Side-chain replacements in a nanobody against a Rhodococcus general stress protein

The target is the general stress protein FMN-binding split barrel domain-containing protein from Rhodococcus: MAAENVEKLHALLRTLDTVMVTTVDDQNRLISRPMALRMGDFGGTLFFLAPTNSRIISHIAARSAVNISFTSANSSVSLTGTADFTTNYNSVAEHWHSMLAPWLPRGTTGAALIEVTIDEARFWSVPHGSTGATGA

The starting binder is a nanobody (VHH): QVQLQESGGGSVQAGGSLRLSCVASGSFFSTAAFDWYRQAPGKQRELVAGIRSSGRTNYGDFVKGRFTISRDNAKNTVYLQMDSLKPEDTAVYYCAALVIISEDIARTYWGHGTQVTVSS

Predicted starting complex, target first:
């Protein structure tokens, strides 16, 4: 069976710590920034923390469509997702981890929890020593 | 094609129980992961429970041991047993499946939802 099941995707996602998150701004432009990935309890949902007054939160409030991408020497992934967020303190605190301190120096203070439901995932393995000239 | 159909919703008194079913069509069931989500009017959709193809489960914090997700591969069905229901559990419950549709693509499919109403 190709891919066996979604556990392969979940295993790949657990190896990632920083990914690019792309949102749509109020001028309909695609805007990307690196974010620390917080793997959800179940593999169809990803979590991120951000300051509530950050641009990513205002983008998501207006337009829920997002993309999450990662590229390494061995593999690449593109996730099409639908985002929402909450400022609920317990939800934010539940997803806090000390590894986020460089990204959020004030910890959970003034933070929002972004939840992204994966609508579609695409992933590629880059063969050793070859150019990945094609593929979407 | 992938289709999901929820059933088992309805009205129940607080403290009561309901069992939701999600029947999947297609050959993907054994390799897919399934979630139950819920959404009350004016509120954000939230994860209730998930079950992986391995059988591993997880639950939203608000569940507090009251709900149990399970899967029956022979019937292509995922269940959500809901016990000790509270009025705040009132919502539309959706089944979602993350399915490998090709060697390098996975896609999420959603059911149409089933209403659960818990009266005090």

The site spans the target's N-terminal segment and helix, the loop around its Phe42, and the strand from its Thr117 to Phe123. The binder's CDR3 pairs with that strand through backbone hydrogen bonds, CDR2 meets the helix and loop, and framework residues reach target Thr45 and Asp84.

Every structure and binding effect described here is predicted by computation, not measured. Numbering is sequential along each chain and follows no antibody scheme. Replaced residues always belong to the binder, and their contact partners to the target.

1. The first round combines T31S, I100V and E103L. Thr31 grazes target residues Glu4 to Val6, Ile100 rests on Ala3, Asn5 and Val6, and Glu103 lies against Ala2. The variant scores below the starting design, which remains the reference. It has no reliable pose, so the cause is unclear.

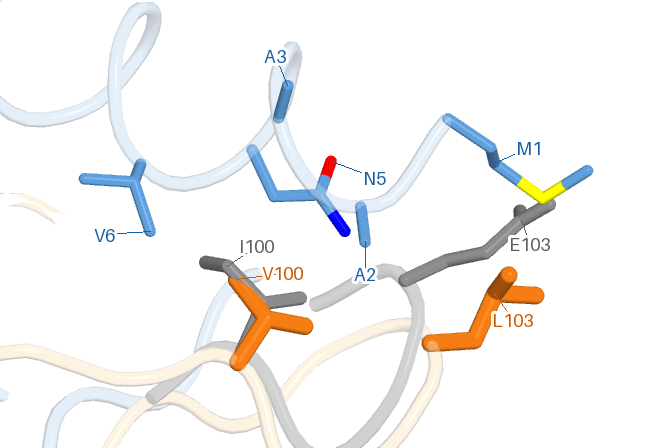
I100V and E103L near target Ala2, Ala3, Asn5 and Val6, with old side chains gray, new ones orange and target residues blue. The close-ups each come from a single predicted structure, whose polar contacts are dashed; the discussion ignores those that don't recur across predictions.

2. D104T, I105N and T108F alter CDR3. Asp104 and Thr108 pair with the backbone of target Phe123 and Asp119, respectively, while Ile105 lies across Glu120 and Arg122. The result is a poorer predicted binder. Its placement is uncertain, and any of the replacements might disturb the strand pairing.

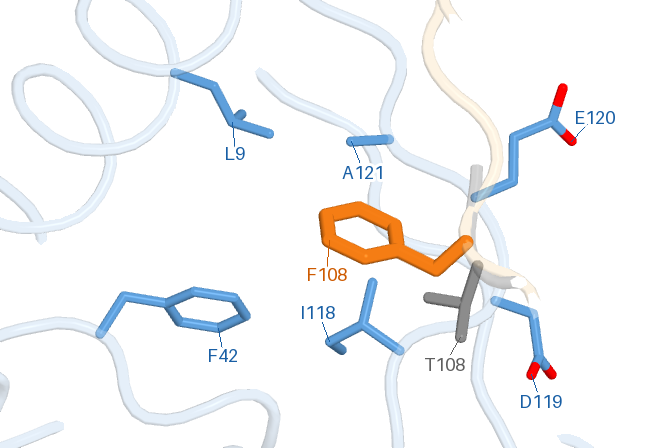
T108F with target Leu9, Phe42 and Ile118 to Ala121.

3. D35E lengthens a CDR1 residue that only brushes target Phe42 and Gly44. The variant scores far below the reference. No dependable pose emerges, but there may be too little room beside this loop for a longer acidic side chain.

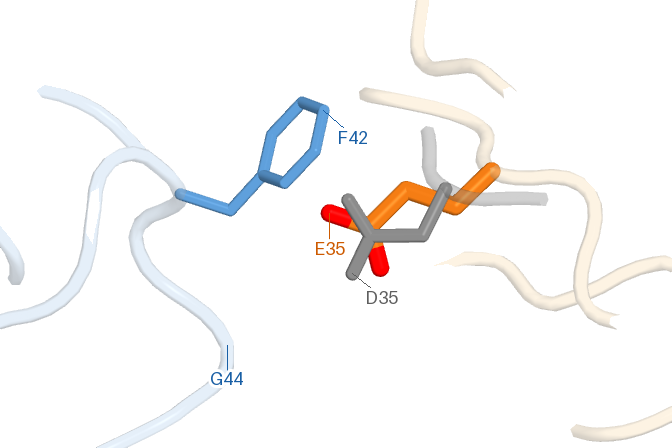
D35E beside target Phe42 and Gly44.

4. D104N turns an acid into an amide where Asp104 touches target Phe123 and bonds to its backbone. This is a better predicted binder and becomes the reference. Asn104 keeps the backbone bond but not the packing, while binder Asp35 and Tyr37 gain contacts with target Gly43, and binder Gln44 with target Thr86. Shedding a negative charge while keeping the shape may suit this acid-rich site.

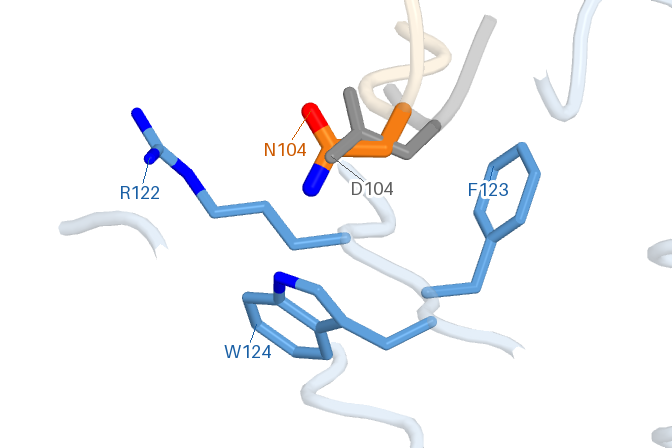
D104N beside target Arg122, Phe123 and Trp124.

5. This round makes A33L, S54D and I105P. Ala33 sits against target Val6, Ser54 skims Glu7, and Ile105 contacts Glu120 and Arg122. The variant is a far poorer predicted binder and cannot be placed with confidence. Proline fits poorly within paired strands and is a plausible cause, though it is not tested alone.

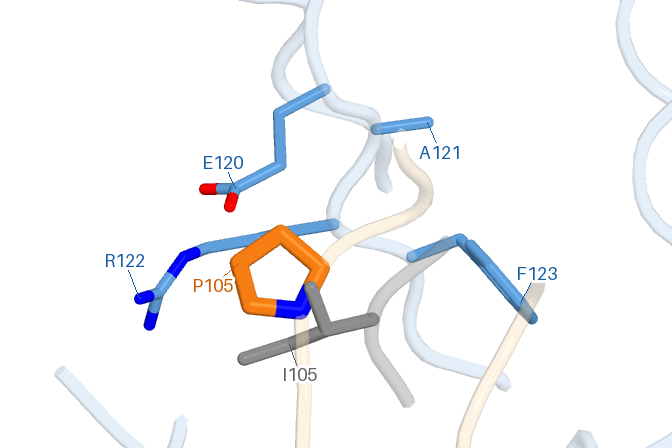
I105P, laid onto the earlier design's pose, with target Glu120 to Phe123.

6. R52N and T108R come together. In CDR2, Arg52 touches target Glu7 and hydrogen-bonds to His10, but lies near the similarly charged Arg14. Thr108 bonds to the backbone of Ile118 and Asp119. The pair scores above the reference and is carried forward. Asn52 bonds to Glu7 and touches Phe42, while Arg108 keeps the backbone bonds and lies along Thr117 and Asp119. Both reduced repulsion and added packing could contribute.

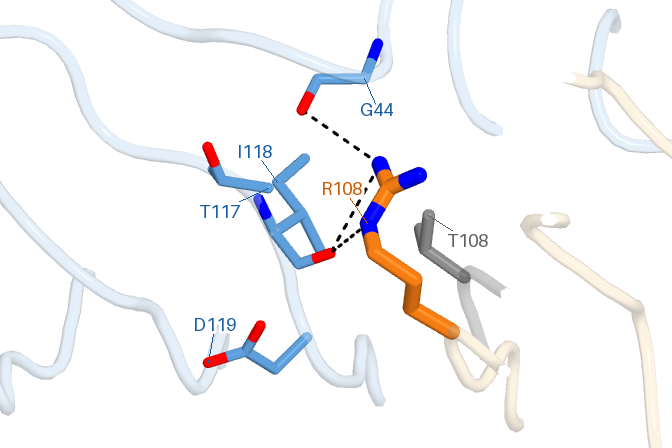
T108R with target Gly44, Thr117, Ile118 and Asp119.

7. The replacements are A33Y, S54D and E103D, one in each CDR. Ala33 contacts target Val6, Ser54 hardly reaches Glu7, and Glu103 rests on Ala2. The variant is a better predicted binder and takes over as the reference. Tyr33 spans Val6, His10 and Gly44, and binder Asn52 gains a hydrogen bond to His10. Asp54 brings a like charge near Glu7, and Asp103 makes little contact. The ring bridging helix and loop seems the likeliest benefit, but this round does not isolate it.

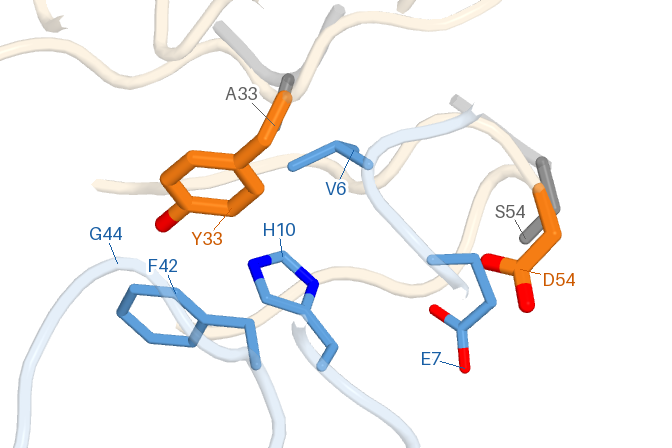
A33Y and S54D with target Val6, Glu7, His10, Phe42 and Gly44.

8. I105L is paired with R108T. Ile105 contacts target Glu120 and Arg122, while Arg108 lies along Thr117 and Asp119 and now also bonds to the backbone of Gly44. The variant scores far below the reference. Leu105 keeps the same partners, whereas Thr108 holds the strand pairing but loses Gly44 and Thr117. Shorter reach may be responsible, as may leucine's weaker preference for strands.

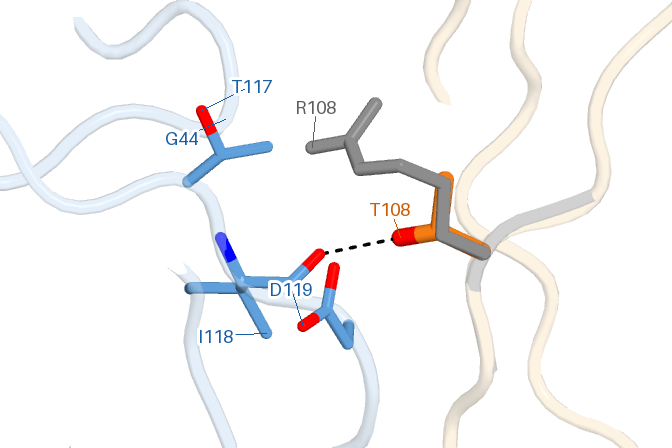
R108T beside target Gly44 and Thr117 to Asp119.

9. S30L, N104L and A106N are made together. Ser30 grazes target Asn5, and Asn104 and Ala106 pair with the backbone of Phe123 and Ala121, respectively. The outcome is a far poorer predicted binder, without a trustworthy pose. Crowding along the paired strands is one possible explanation.

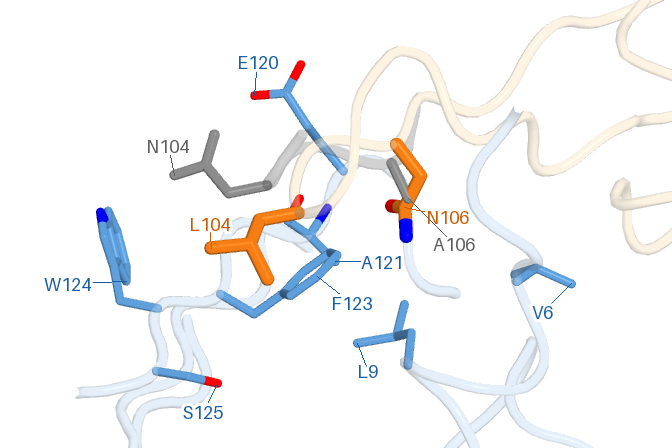
A106N and N104L, laid onto the earlier design's pose, with target Val6, Leu9, Ala121 and Phe123.

10. T57S removes a methyl group from a CDR2 residue in marginal contact with target Asp41. The variant scores above the reference and replaces it. Ser57 has no stable partner. Elsewhere, binder Asp54 is no longer close to target Glu7, and binder Arg107 loses packing against Glu120 but keeps their salt bridge. These contacts do not clearly explain the gain.

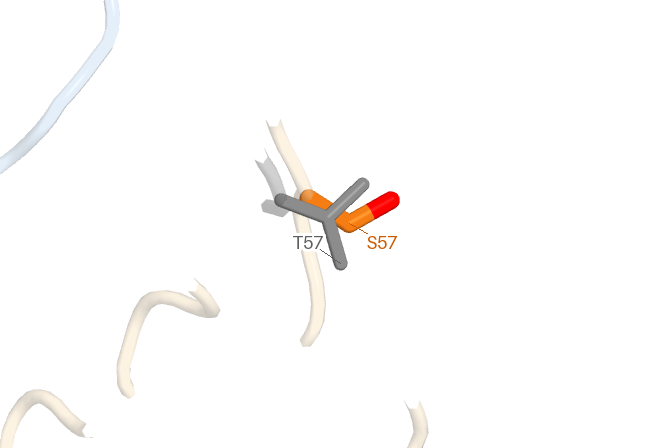
T57S, with no target residue close enough to be drawn.

11. N104T accompanies R107Q. Asn104 pairs with target Phe123, and Arg107 forms a salt bridge with Glu120 while lying near the positive Arg122. This is a far poorer predicted binder. Thr104 retains the backbone bond, and Gln107 touches Glu120 and bonds to the backbone of Asp119. Losing the salt bridge may outweigh any relief from repulsion, although N104T could share the blame.

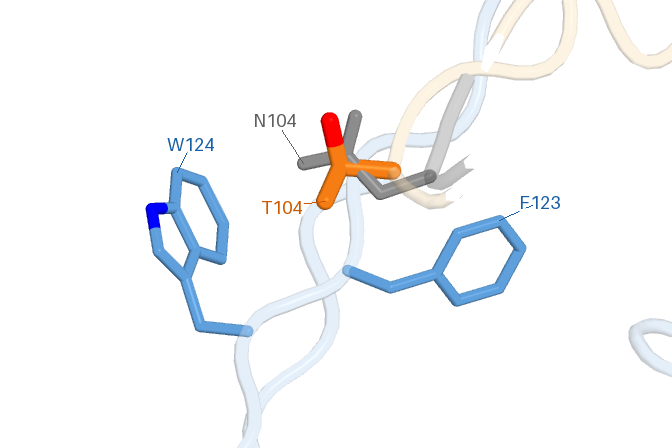
N104T beside target Phe123 and Trp124.

12. G50A and R107Y replace Gly50, which brushes target Phe42, and Arg107, the charge partner of Glu120. Together they score far below the reference. Ala50 now rests on Phe42 and Tyr107 on Glu120, but the salt bridge is gone. This again suggests that the charge pair matters, with the effect of Ala50 unresolved.

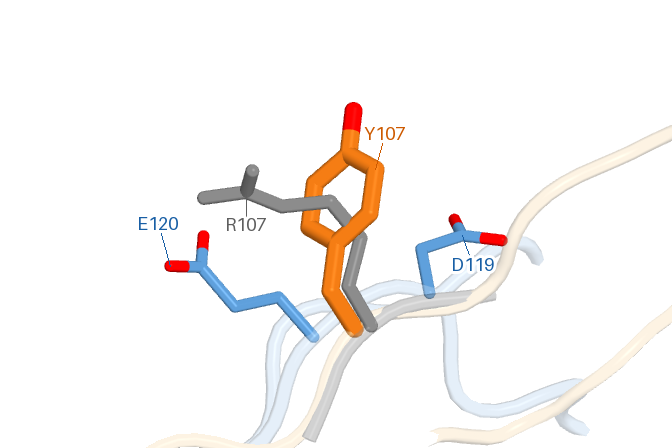
R107Y beside target Asp119 and Glu120.

13. N104S shortens the residue that pairs with target Phe123. The variant is a poorer predicted binder. The backbone bond survives, but binder Tyr33 loses its contact with target Phe42 and binder Ser53 its bond to Asn5, while binder Ile100 trades Glu4 for Asn5. Since serine is also neutral, the size or amide group of asparagine probably counts as well.

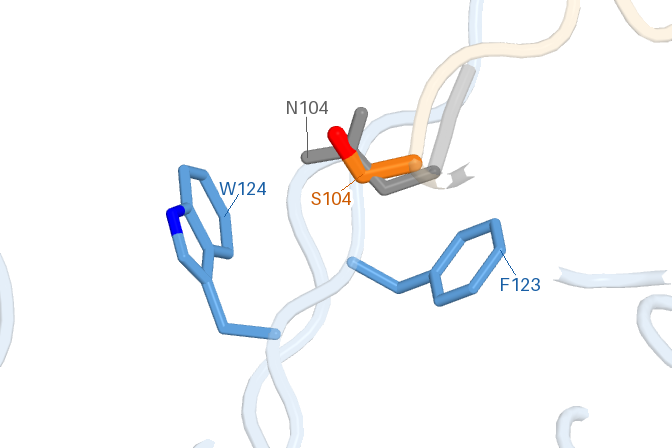
N104S with target Phe123 and Trp124.

14. Y33V replaces a ring that by now touches target Val6, His10 and Phe42 to Gly44, and hydrogen-bonds to the backbone of Gly43. The variant scores far below the reference. Val33 retains the helix contacts but none with the loop, and binder Thr31 loses its backbone bond to Val6. This single replacement supports the view that tyrosine helps by bridging helix and loop.

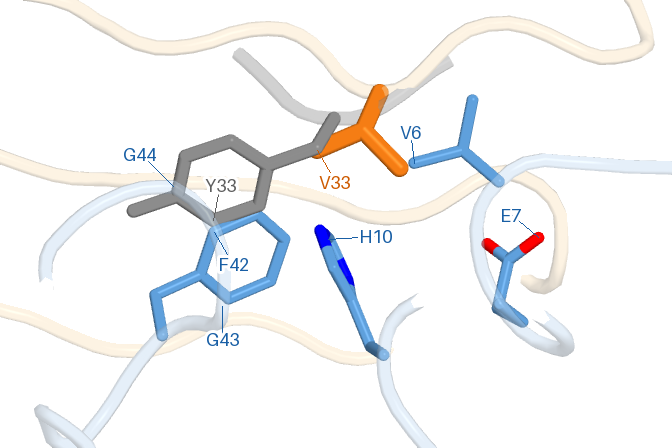
Y33V with target Val6, His10 and Phe42 to Gly44.

15. This round combines N52H, N104W and R108L. Asn52 bonds to target His10, Asn104 to Phe123, and Arg108 to Gly44, Ile118 and Asp119. The result is a far poorer predicted binder whose position on the target is unresolved. Added bulk at 52 or 104, or the loss of arginine's polar tip, could each be responsible.

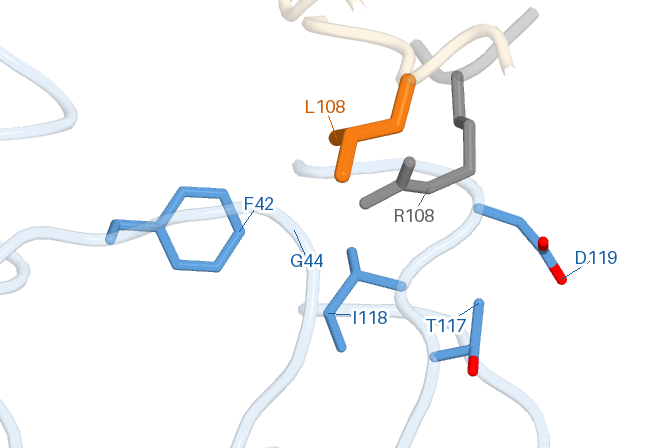
R108L with target Phe42, Gly44 and Thr117 to Asp119.

16. Y33S, N52Y and S53Y alter CDR1 and CDR2. Tyr33 spans the target's helix and loop, Asn52 bonds to His10, and Ser53 to Asn5. The variant scores far below the reference. Tyr52 both bonds to and lies against His10, and Tyr53 touches Asn5, but Ser33 merely grazes Val6. The new rings apparently cannot make up for the one removed.

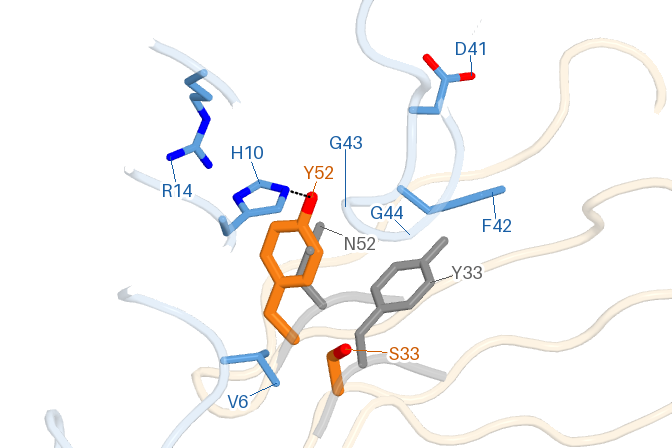
N52Y and Y33S with target Val6, His10, Arg14 and Asp41 to Gly44.

17. A32S joins I105L and R108T. Ala32 skims target Val6, Ile105 contacts Glu120 and Arg122, and Arg108 reaches Gly44 and Thr117 to Asp119. This is a far poorer predicted binder. Ser32 has no steady partner, Leu105 keeps the old contacts, and Thr108 loses Gly44 and Thr117. The resemblance to round 8 points to the shared replacements without separating them.

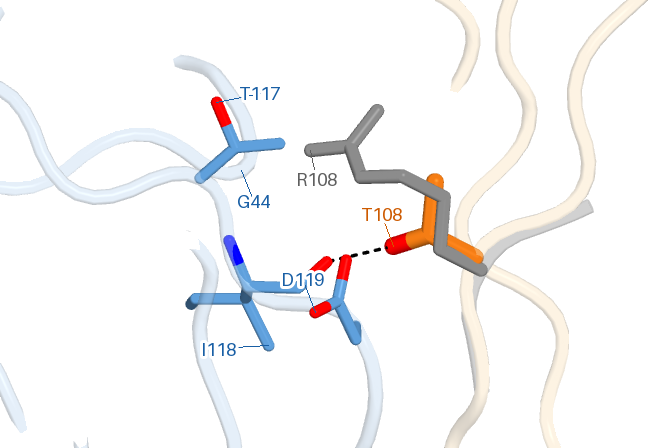
R108T with target Gly44, Thr117, Ile118 and Asp119.

The best design is the reference from round 10, which carries A33Y, R52N, S54D, T57S, E103D, D104N and T108R. It is a far better predicted binder than the start, with a confidently modelled interface.

Its sequence is: QVQLQESGGGSVQAGGSLRLSCVASGSFFSTAYFDWYRQAPGKQRELVAGINSDGRSNYGDFVKGRFTISRDNAKNTVYLQMDSLKPEDTAVYYCAALVIISDNIARRYWGHGTQVTVSS

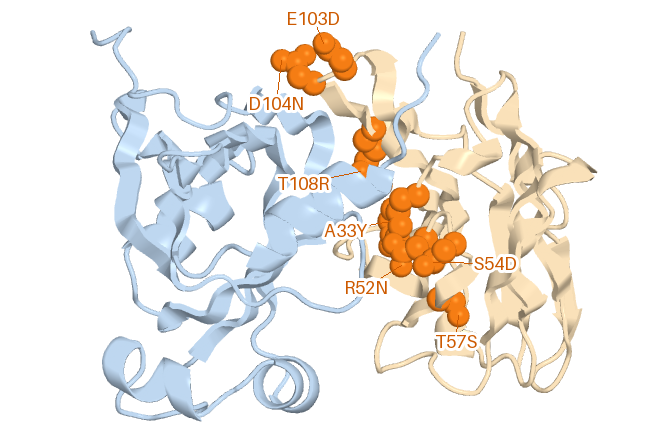
The whole final complex, with the target pale blue, the binder pale orange and side chains that differ from the start as orange spheres.

The predictions favor a binder whose CDR3 pairs with the target strand through the backbone at positions 104, 106 and 108. Along this stretch they prefer asparagine to aspartate or serine at 104. Evidence from combined replacements also supports keeping the strand-forming Ile105, the small Ala106, a positive Arg107 opposite target Glu120, and a long Arg108 reaching target Gly44 and Thr117.

Between the target's helix and loop, they favor tyrosine at binder position 33, alongside a small polar Asn52 facing target His10. Serine is preferred to threonine at 57 for unclear reasons. Framework Tyr37, Gln44 and Leu47 add contacts but are untested. The predictions argue against shrinking Tyr33 or lengthening Asp35 to glutamate and, less directly, against proline at 105 or removing the arginine at 107 or 108.